Side-chain swaps in a minibinder against a RelE/ParE family toxin

The target is a cyanobacterial RelE/ParE family toxin from a type II toxin-antitoxin system.

Target sequence: MKYVFHPEALTEYAEAVQYYTGQRVEIAQAFINAIEDTVYRIRESPTRYAVIDDDVRRCMARKFPYGILYTIEQDYILILAVMHCSREPGYWKSRK

Starting 64-residue binder: MKMTPIELILKYYEENGVSSREFALFLIAYFARRRGMEIELTPEVEEAFEELMKYLKEEIKKQQ

Predicted starting complex, target first:
Amino acid sequence: MKYVFHPEALTEYAEAVQYYTGQRVEIAQAFINAIEDTVYRIRESPTRYAVIDDDVRRCMARKFPYGILYTIEQDYILILAVMHCSREPGYWKSRK
Amino acid sequence: MKMTPIELILKYYEENGVSSREFALFLIAYFARRRGMEIELTPEVEEAFEELMKYLKEEIKKQQ
Repeated sequence: MKYVFHPEALTEYAEAVQYYTGQRVEIAQAFINAIEDTVYRIRESPTRYAVIDDDVRRCMARKFPYGILYTIEQDYILILAVMHCSREPGYWKSRK
Repeated sequence: MKMTPIELILKYYEENGVSSREFALFLIAYFARRRGMEIELTPEVEEAFEELMKYLKEEIKKQQ
């Protein structure tokens, strides 16, 4: 199934990549592998992961404290947030 | 208003059909190289990154 990142989710992805690159390049590479694996798992089985609010679902990244929040649209998956676990619940609701 | 380098890379991603994996890899290369950190890229990715850097320099120039 096709996927699209919401602009604010791309910004979050970029900020996280910047953070991890500042530590070590190898950690940043592991991070993008974890995020892209999570997106792959969502695309393989979009309905597998639990609804957390309304029509929004969450799939947790492995090894990093991030969740990918998404909705299933008619022809594509919308990646709504690349959410660090410490963020306030529901901050992403304005993106819907 | 002036766009940040990150915002320009986002615009580049949208305009050129780059995958999210490529987008993220370009960000790693951008941030790492600005800090003098080493990152090895394949020749194909290196060429694509050079195109991105050319785009960034031109767009930043236009904003000055």

The site is a largely helical surface from target P7 to E36, together with strand residues Y3 and F5. All structures and outcomes here are computed and have not been tested experimentally. Each mutant is built on, and compared with, the running best; swaps always refer to the binder.

The first mutant combines A24→V and F31→L in helix 2, where A24 rests against target Y13 and I32, and F31 against target Q18 and T21. It is predicted to be strongly deleterious. No reliable binding mode emerges; valine may crowd a space suited to alanine, or leucine may replace the ring poorly.

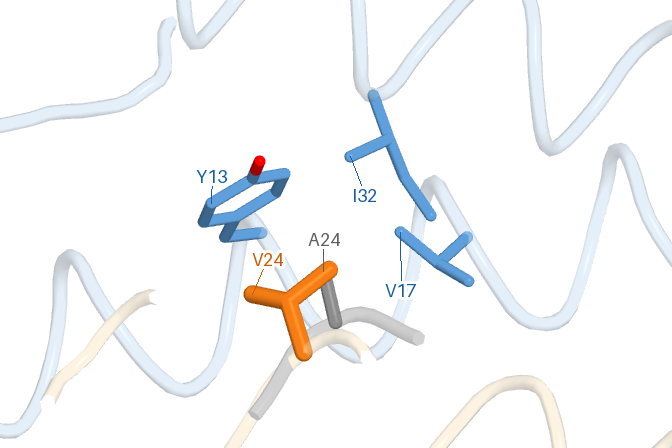
A24→V near target Y13, V17 and I32, with the old side chain gray, the new one orange and target residues blue, as in all close-ups. These views use one predicted model apiece and draw its polar contacts as dashes; the description keeps to bonds found in a majority of the models.

Next come I6→H, I28→L and F31→Y. I6 grazes target A14 and Q18, I28 meets target A28, Q29 and I32, and F31 covers target Q18 and T21. This is a poorer predicted binder. Histidine reaches target T11 and A14, leucine shifts toward target T21 and V25, and tyrosine keeps the ring's partners, leaving no obvious culprit.

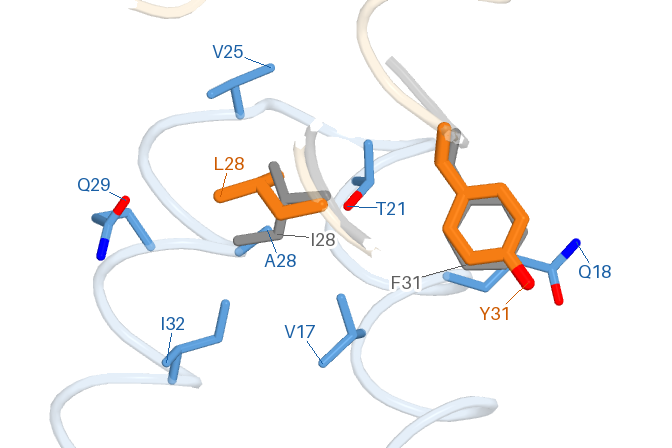
I28→L and F31→Y with target Q18, T21, V25, Q29 and I32.

L27→V shortens a side chain lying on target A14 and V17, while V45→R alters a helix 3 position without lasting target contact. The pair is expected to enhance affinity and becomes the running best. Valine keeps both partners, and binder I6 settles against target A14, E15 and Q18. The smaller residue may let helix 1 approach more closely, although arginine could also contribute.

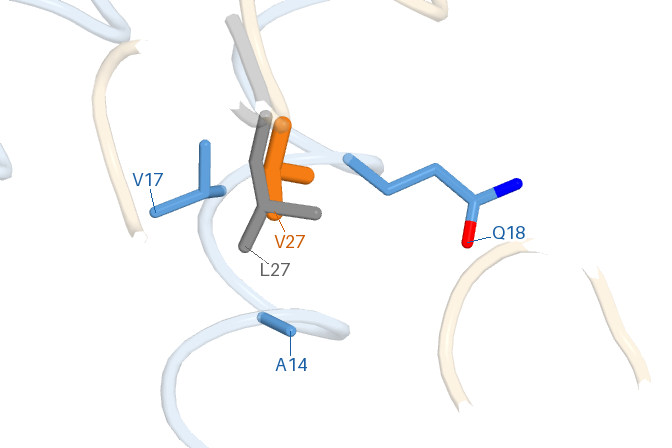
L27→V with target A14, V17 and Q18.

Another mutant carries L10→F, Y13→I and S20→T. Binder L10 touches target L10 and T11, and binder Y13 touches target L10; S20 hydrogen-bonds to target Y3 and E36 beside F5. Predicted affinity falls sharply. Threonine preserves those bonds, but isoleucine hardly reaches target L10 and phenylalanine moves toward target P7, suggesting a poorer fit for helix 1.

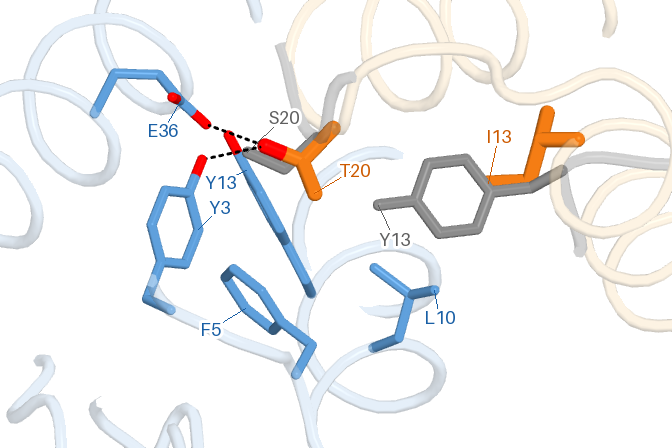
S20→T and Y13→I with target Y3, F5, L10 and E36.

I6→T, S20→N and E38→T replace, respectively, the contact with target A14, E15 and Q18, the hydroxyl bonded to target Y3 and E36, and a loop residue skimming target V25. The result is a far poorer predicted binder, with no dependable placement. Lost nonpolar surface at 6 or extra bulk at 20 could be responsible.

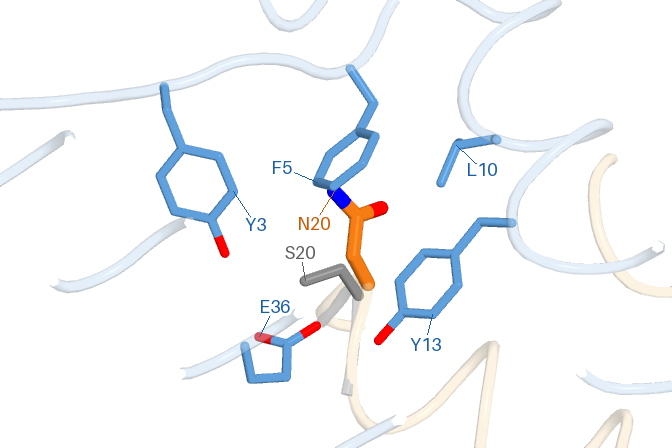
S20→N, overlaid on the earlier design's pose, with target Y3, F5 and E36.

R21→S, F23→Y and M37→R come together. R21 hydrogen-bonds to target N33 and contacts E36, F23 lies over target L10 and A14, and M37 meets target R24 and V25. A large reduction in affinity is expected. Tyrosine gains a hydrogen bond to the target L10 backbone, but serine loses target N33 and arginine makes only glancing contacts, losses that probably outweigh the gain.

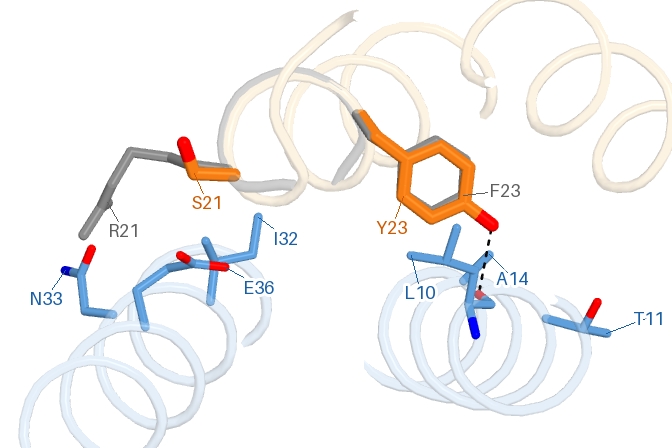
F23→Y and R21→S with target L10, A14, N33 and E36.

The next set is S20→Q, V27→L and I28→T. S20 bonds to target Y3 and E36, V27 sits on target A14 and V17, and I28 now spans target V17, V25, A28, Q29 and I32. These swaps are predicted to be highly deleterious. The binder shifts, glutamine loses both hydrogen bonds, and threonine touches its neighbours only lightly. The missing polar anchor is a plausible cause.

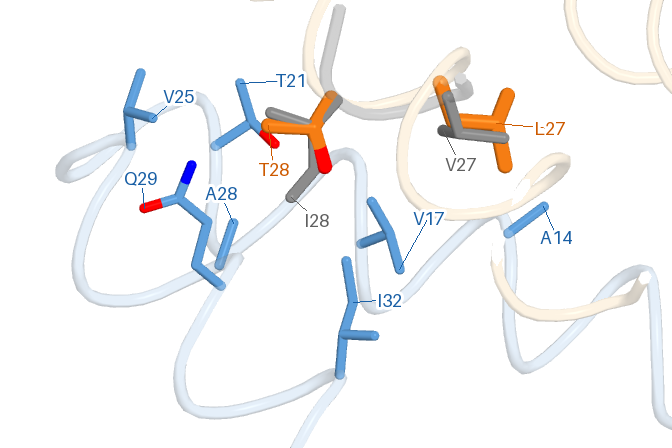
I28→T and V27→L with target A14, V17, V25 and I32.

F31→I and R35→W change helix 2 residues that contact target Q18 and G22, respectively. Modelled binding is much weaker, and no convincing complex forms. A branched side chain may substitute badly for the flat ring, or tryptophan may be too bulky beside the target glycine.

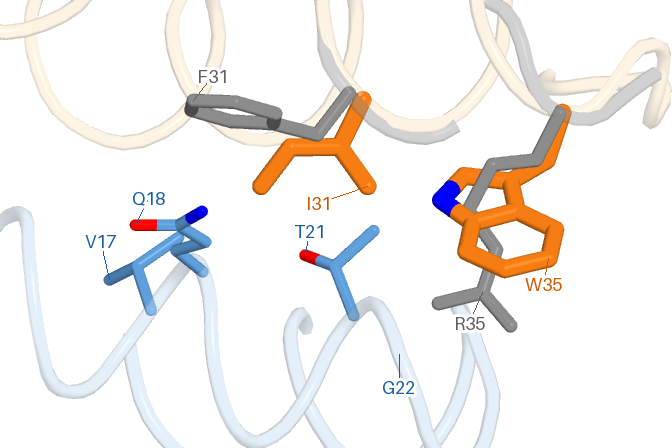
F31→I and R35→W, overlaid on the earlier design's pose, with target Q18, T21 and G22.

Y13→H, V27→L and A32→S alter residues touching target L10, target A14 and V17, and, faintly, target T21 and V25. This mutant is a much poorer predicted binder. All three keep their partners, yet binder I6 loses target A14 and E15. That reverses part of the gain seen with valine at 27, again suggesting that leucine holds helix 1 away.

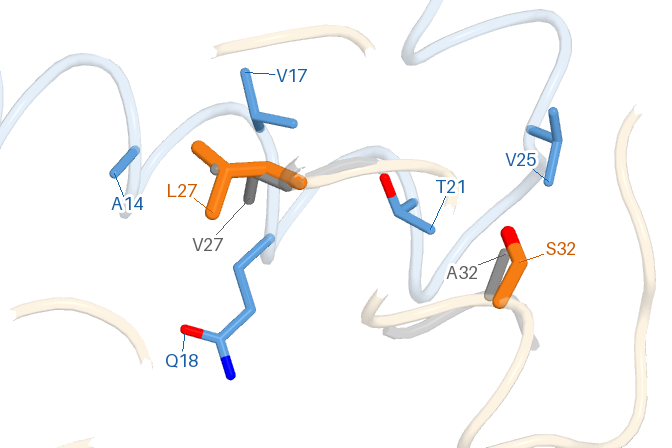
V27→L and A32→S with target A14, V17, T21 and V25.

I28→L, A32→I and R35→G are then combined. I28 spans the patch from target V17 to I32, A32 brushes target T21 and V25, and R35 meets target G22. Affinity is expected to drop greatly. Isoleucine presses on target T21 and V25, leucine touches only target T21 and I32, glycine loses contact, and binder M37 disengages. Bulk at 32 may displace the neighbouring loop.

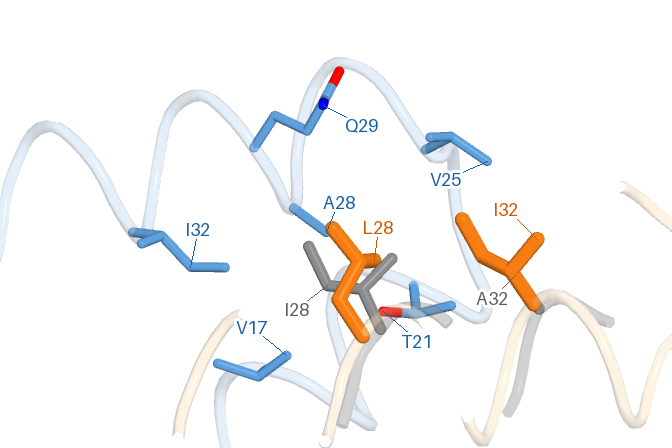
I28→L and A32→I with target T21, V25 and I32.

F23→W, F31→Y and A32→N modify residues facing target L10 and A14, target Q18, and target T21 and V25, respectively. The predicted effect is severely deleterious. The binder docks differently, with tryptophan at target Q18 and T21, tyrosine hydrogen-bonded to target Q29, and asparagine at target E36. The original arrangement apparently cannot accommodate these larger side chains together.

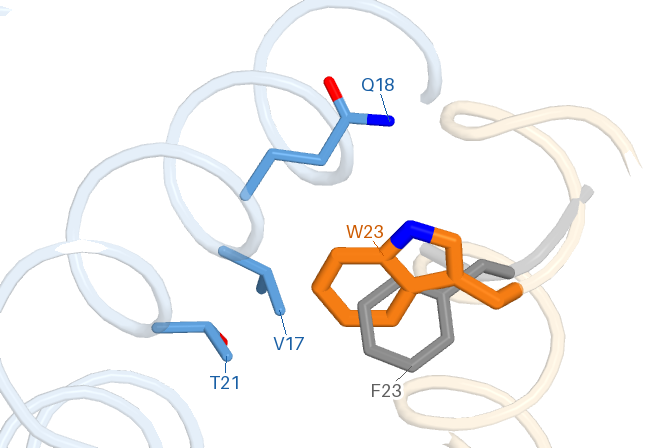
F23→W with target V17, Q18 and T21, the old binder overlaid on the new pose.

L10→V, E14→I and E38→K follow. Binder L10 contacts target L10 and T11, E14 has no persistent partner, and E38 skims target V25. This is a better predicted binder and takes over as the running best. Valine retains target L10, isoleucine reaches target P7, and lysine stays peripheral. Binder I6 also gains target T11, and F23 gains target Y13. Broader nonpolar contact may explain the improvement, though no swap is isolated.

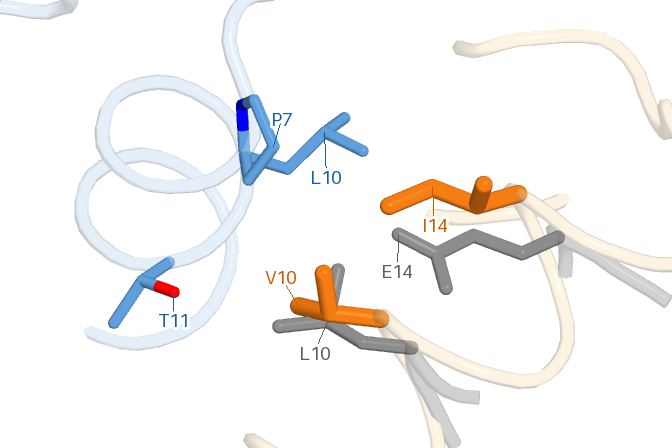
L10→V and E14→I with target P7, L10 and T11.

I28→G removes the side chain spanning target V17 to I32, alongside I39→L, a loop position on target V25, and E46→Q, away from the interface. The combination is predicted to be neutral and is not kept. Glycine makes little contact, but L39 adds target Q29 and binder L25 reaches target I32, perhaps compensating.

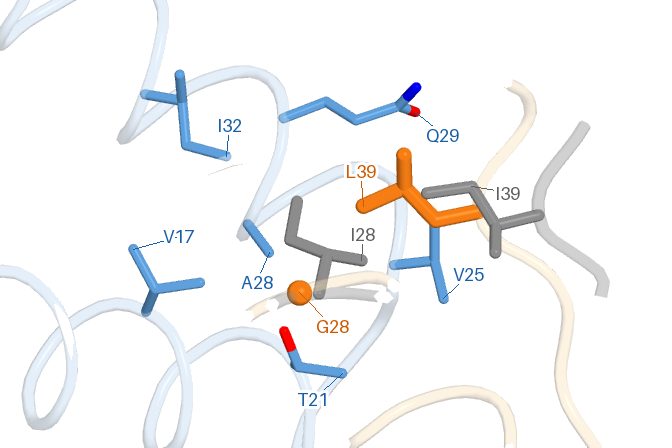
I28→G and I39→L with target V17, V25, Q29 and I32.

R35→K replaces a residue now hydrogen-bonded to the target G22 backbone, and E40→P changes a loop residue without regular contact. Expected affinity is essentially unchanged, and the running best stands. Lysine loses the bond and binder M37 loses target R24, so both interactions seem dispensable.

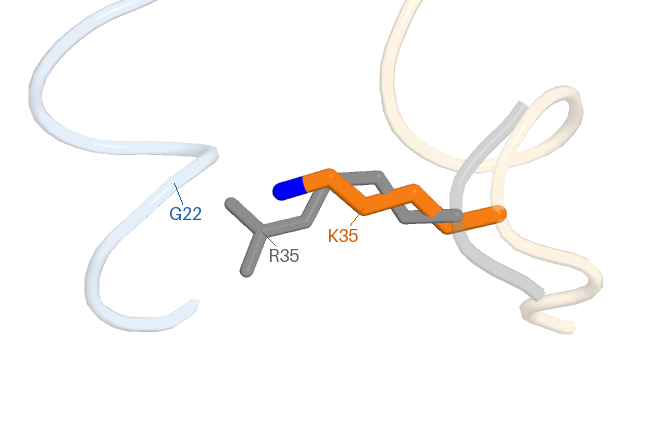
R35→K with target G22.

R35→K is also paired with I39→L and T42→S. R35 bonds to target G22, I39 rests on target V25, and T42 has no consistent partner. The mutant is a comparable predicted binder and is not adopted. Lysine and leucine only graze the target, suggesting a forgiving edge to the interface.

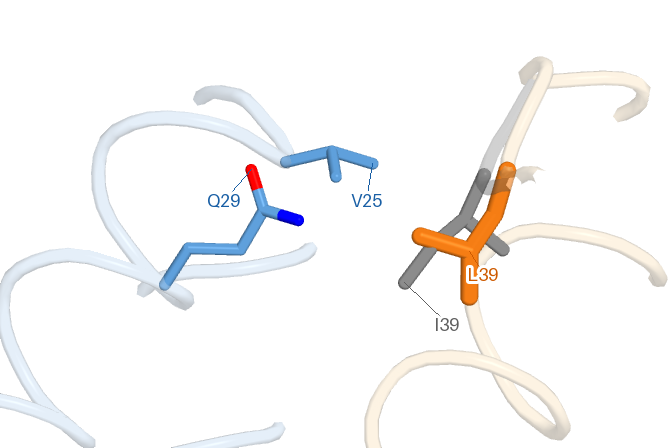
I39→L with target V25 and Q29.

I28→G joins R35→K, altering the contacts with target V17 to I32 and with target G22. The predicted effect is neutral, leaving the running best in place. Both new residues make only faint contact. Why glycine is tolerated at so well-connected a position is unclear, but lost I28 contacts alone are unlikely to explain the earlier declines.

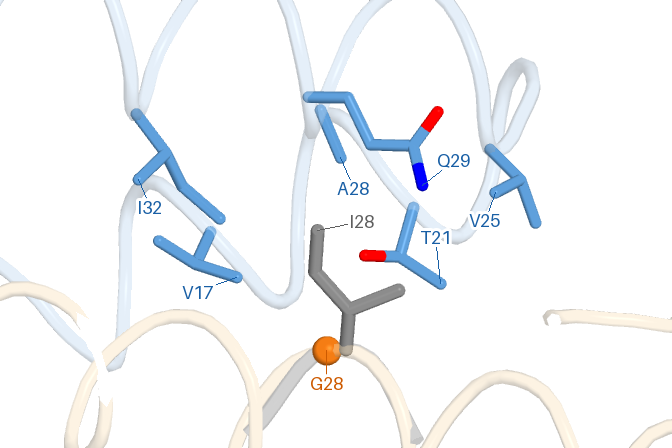
I28→G with target V17, V25, A28, Q29 and I32.

The overall best carries L10→V, E14→I, L27→V, E38→K and V45→R. It is a far better predicted binder than the start, with a confidently modelled interface.

Final sequence: MKMTPIELIVKYYIENGVSSREFALFVIAYFARRRGMKIELTPEREEAFEELMKYLKEEIKKQQ

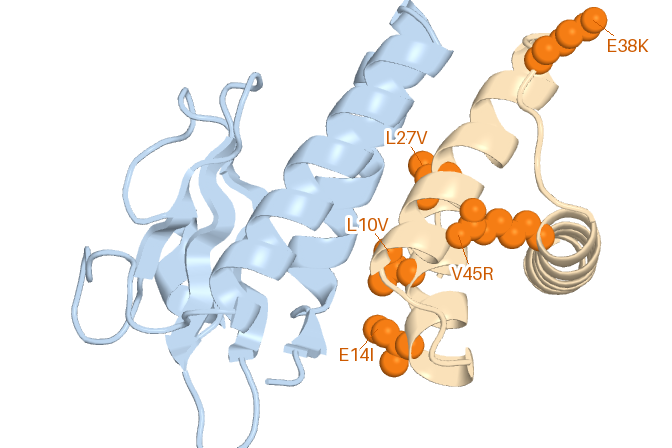
The final complex, with the target pale blue, the binder pale orange and side chains differing from the start as orange spheres.

For this target, the predictions favor a mostly nonpolar face with a polar anchor. On binder helix 1, I6, V10, Y13 and I14 cover the target from P7 to Q18. On helix 2, they favor serine at 20 for target Y3 and E36, arginine at 21 for target N33, phenylalanines at 23 and 31, and compact residues at 24, 27 and 32. Binder M37 and I39 cover target V25. Position 35 accepts arginine or lysine, 39 accepts leucine, and 28 tolerates glycine despite its many contacts.

The predictions disfavor mutants that enlarge binder positions 20, 24, 27 or 32, or replace Y13, R21, F23 or F31. Because swaps always come in combination, these warnings apply more firmly to the sets than to any single residue.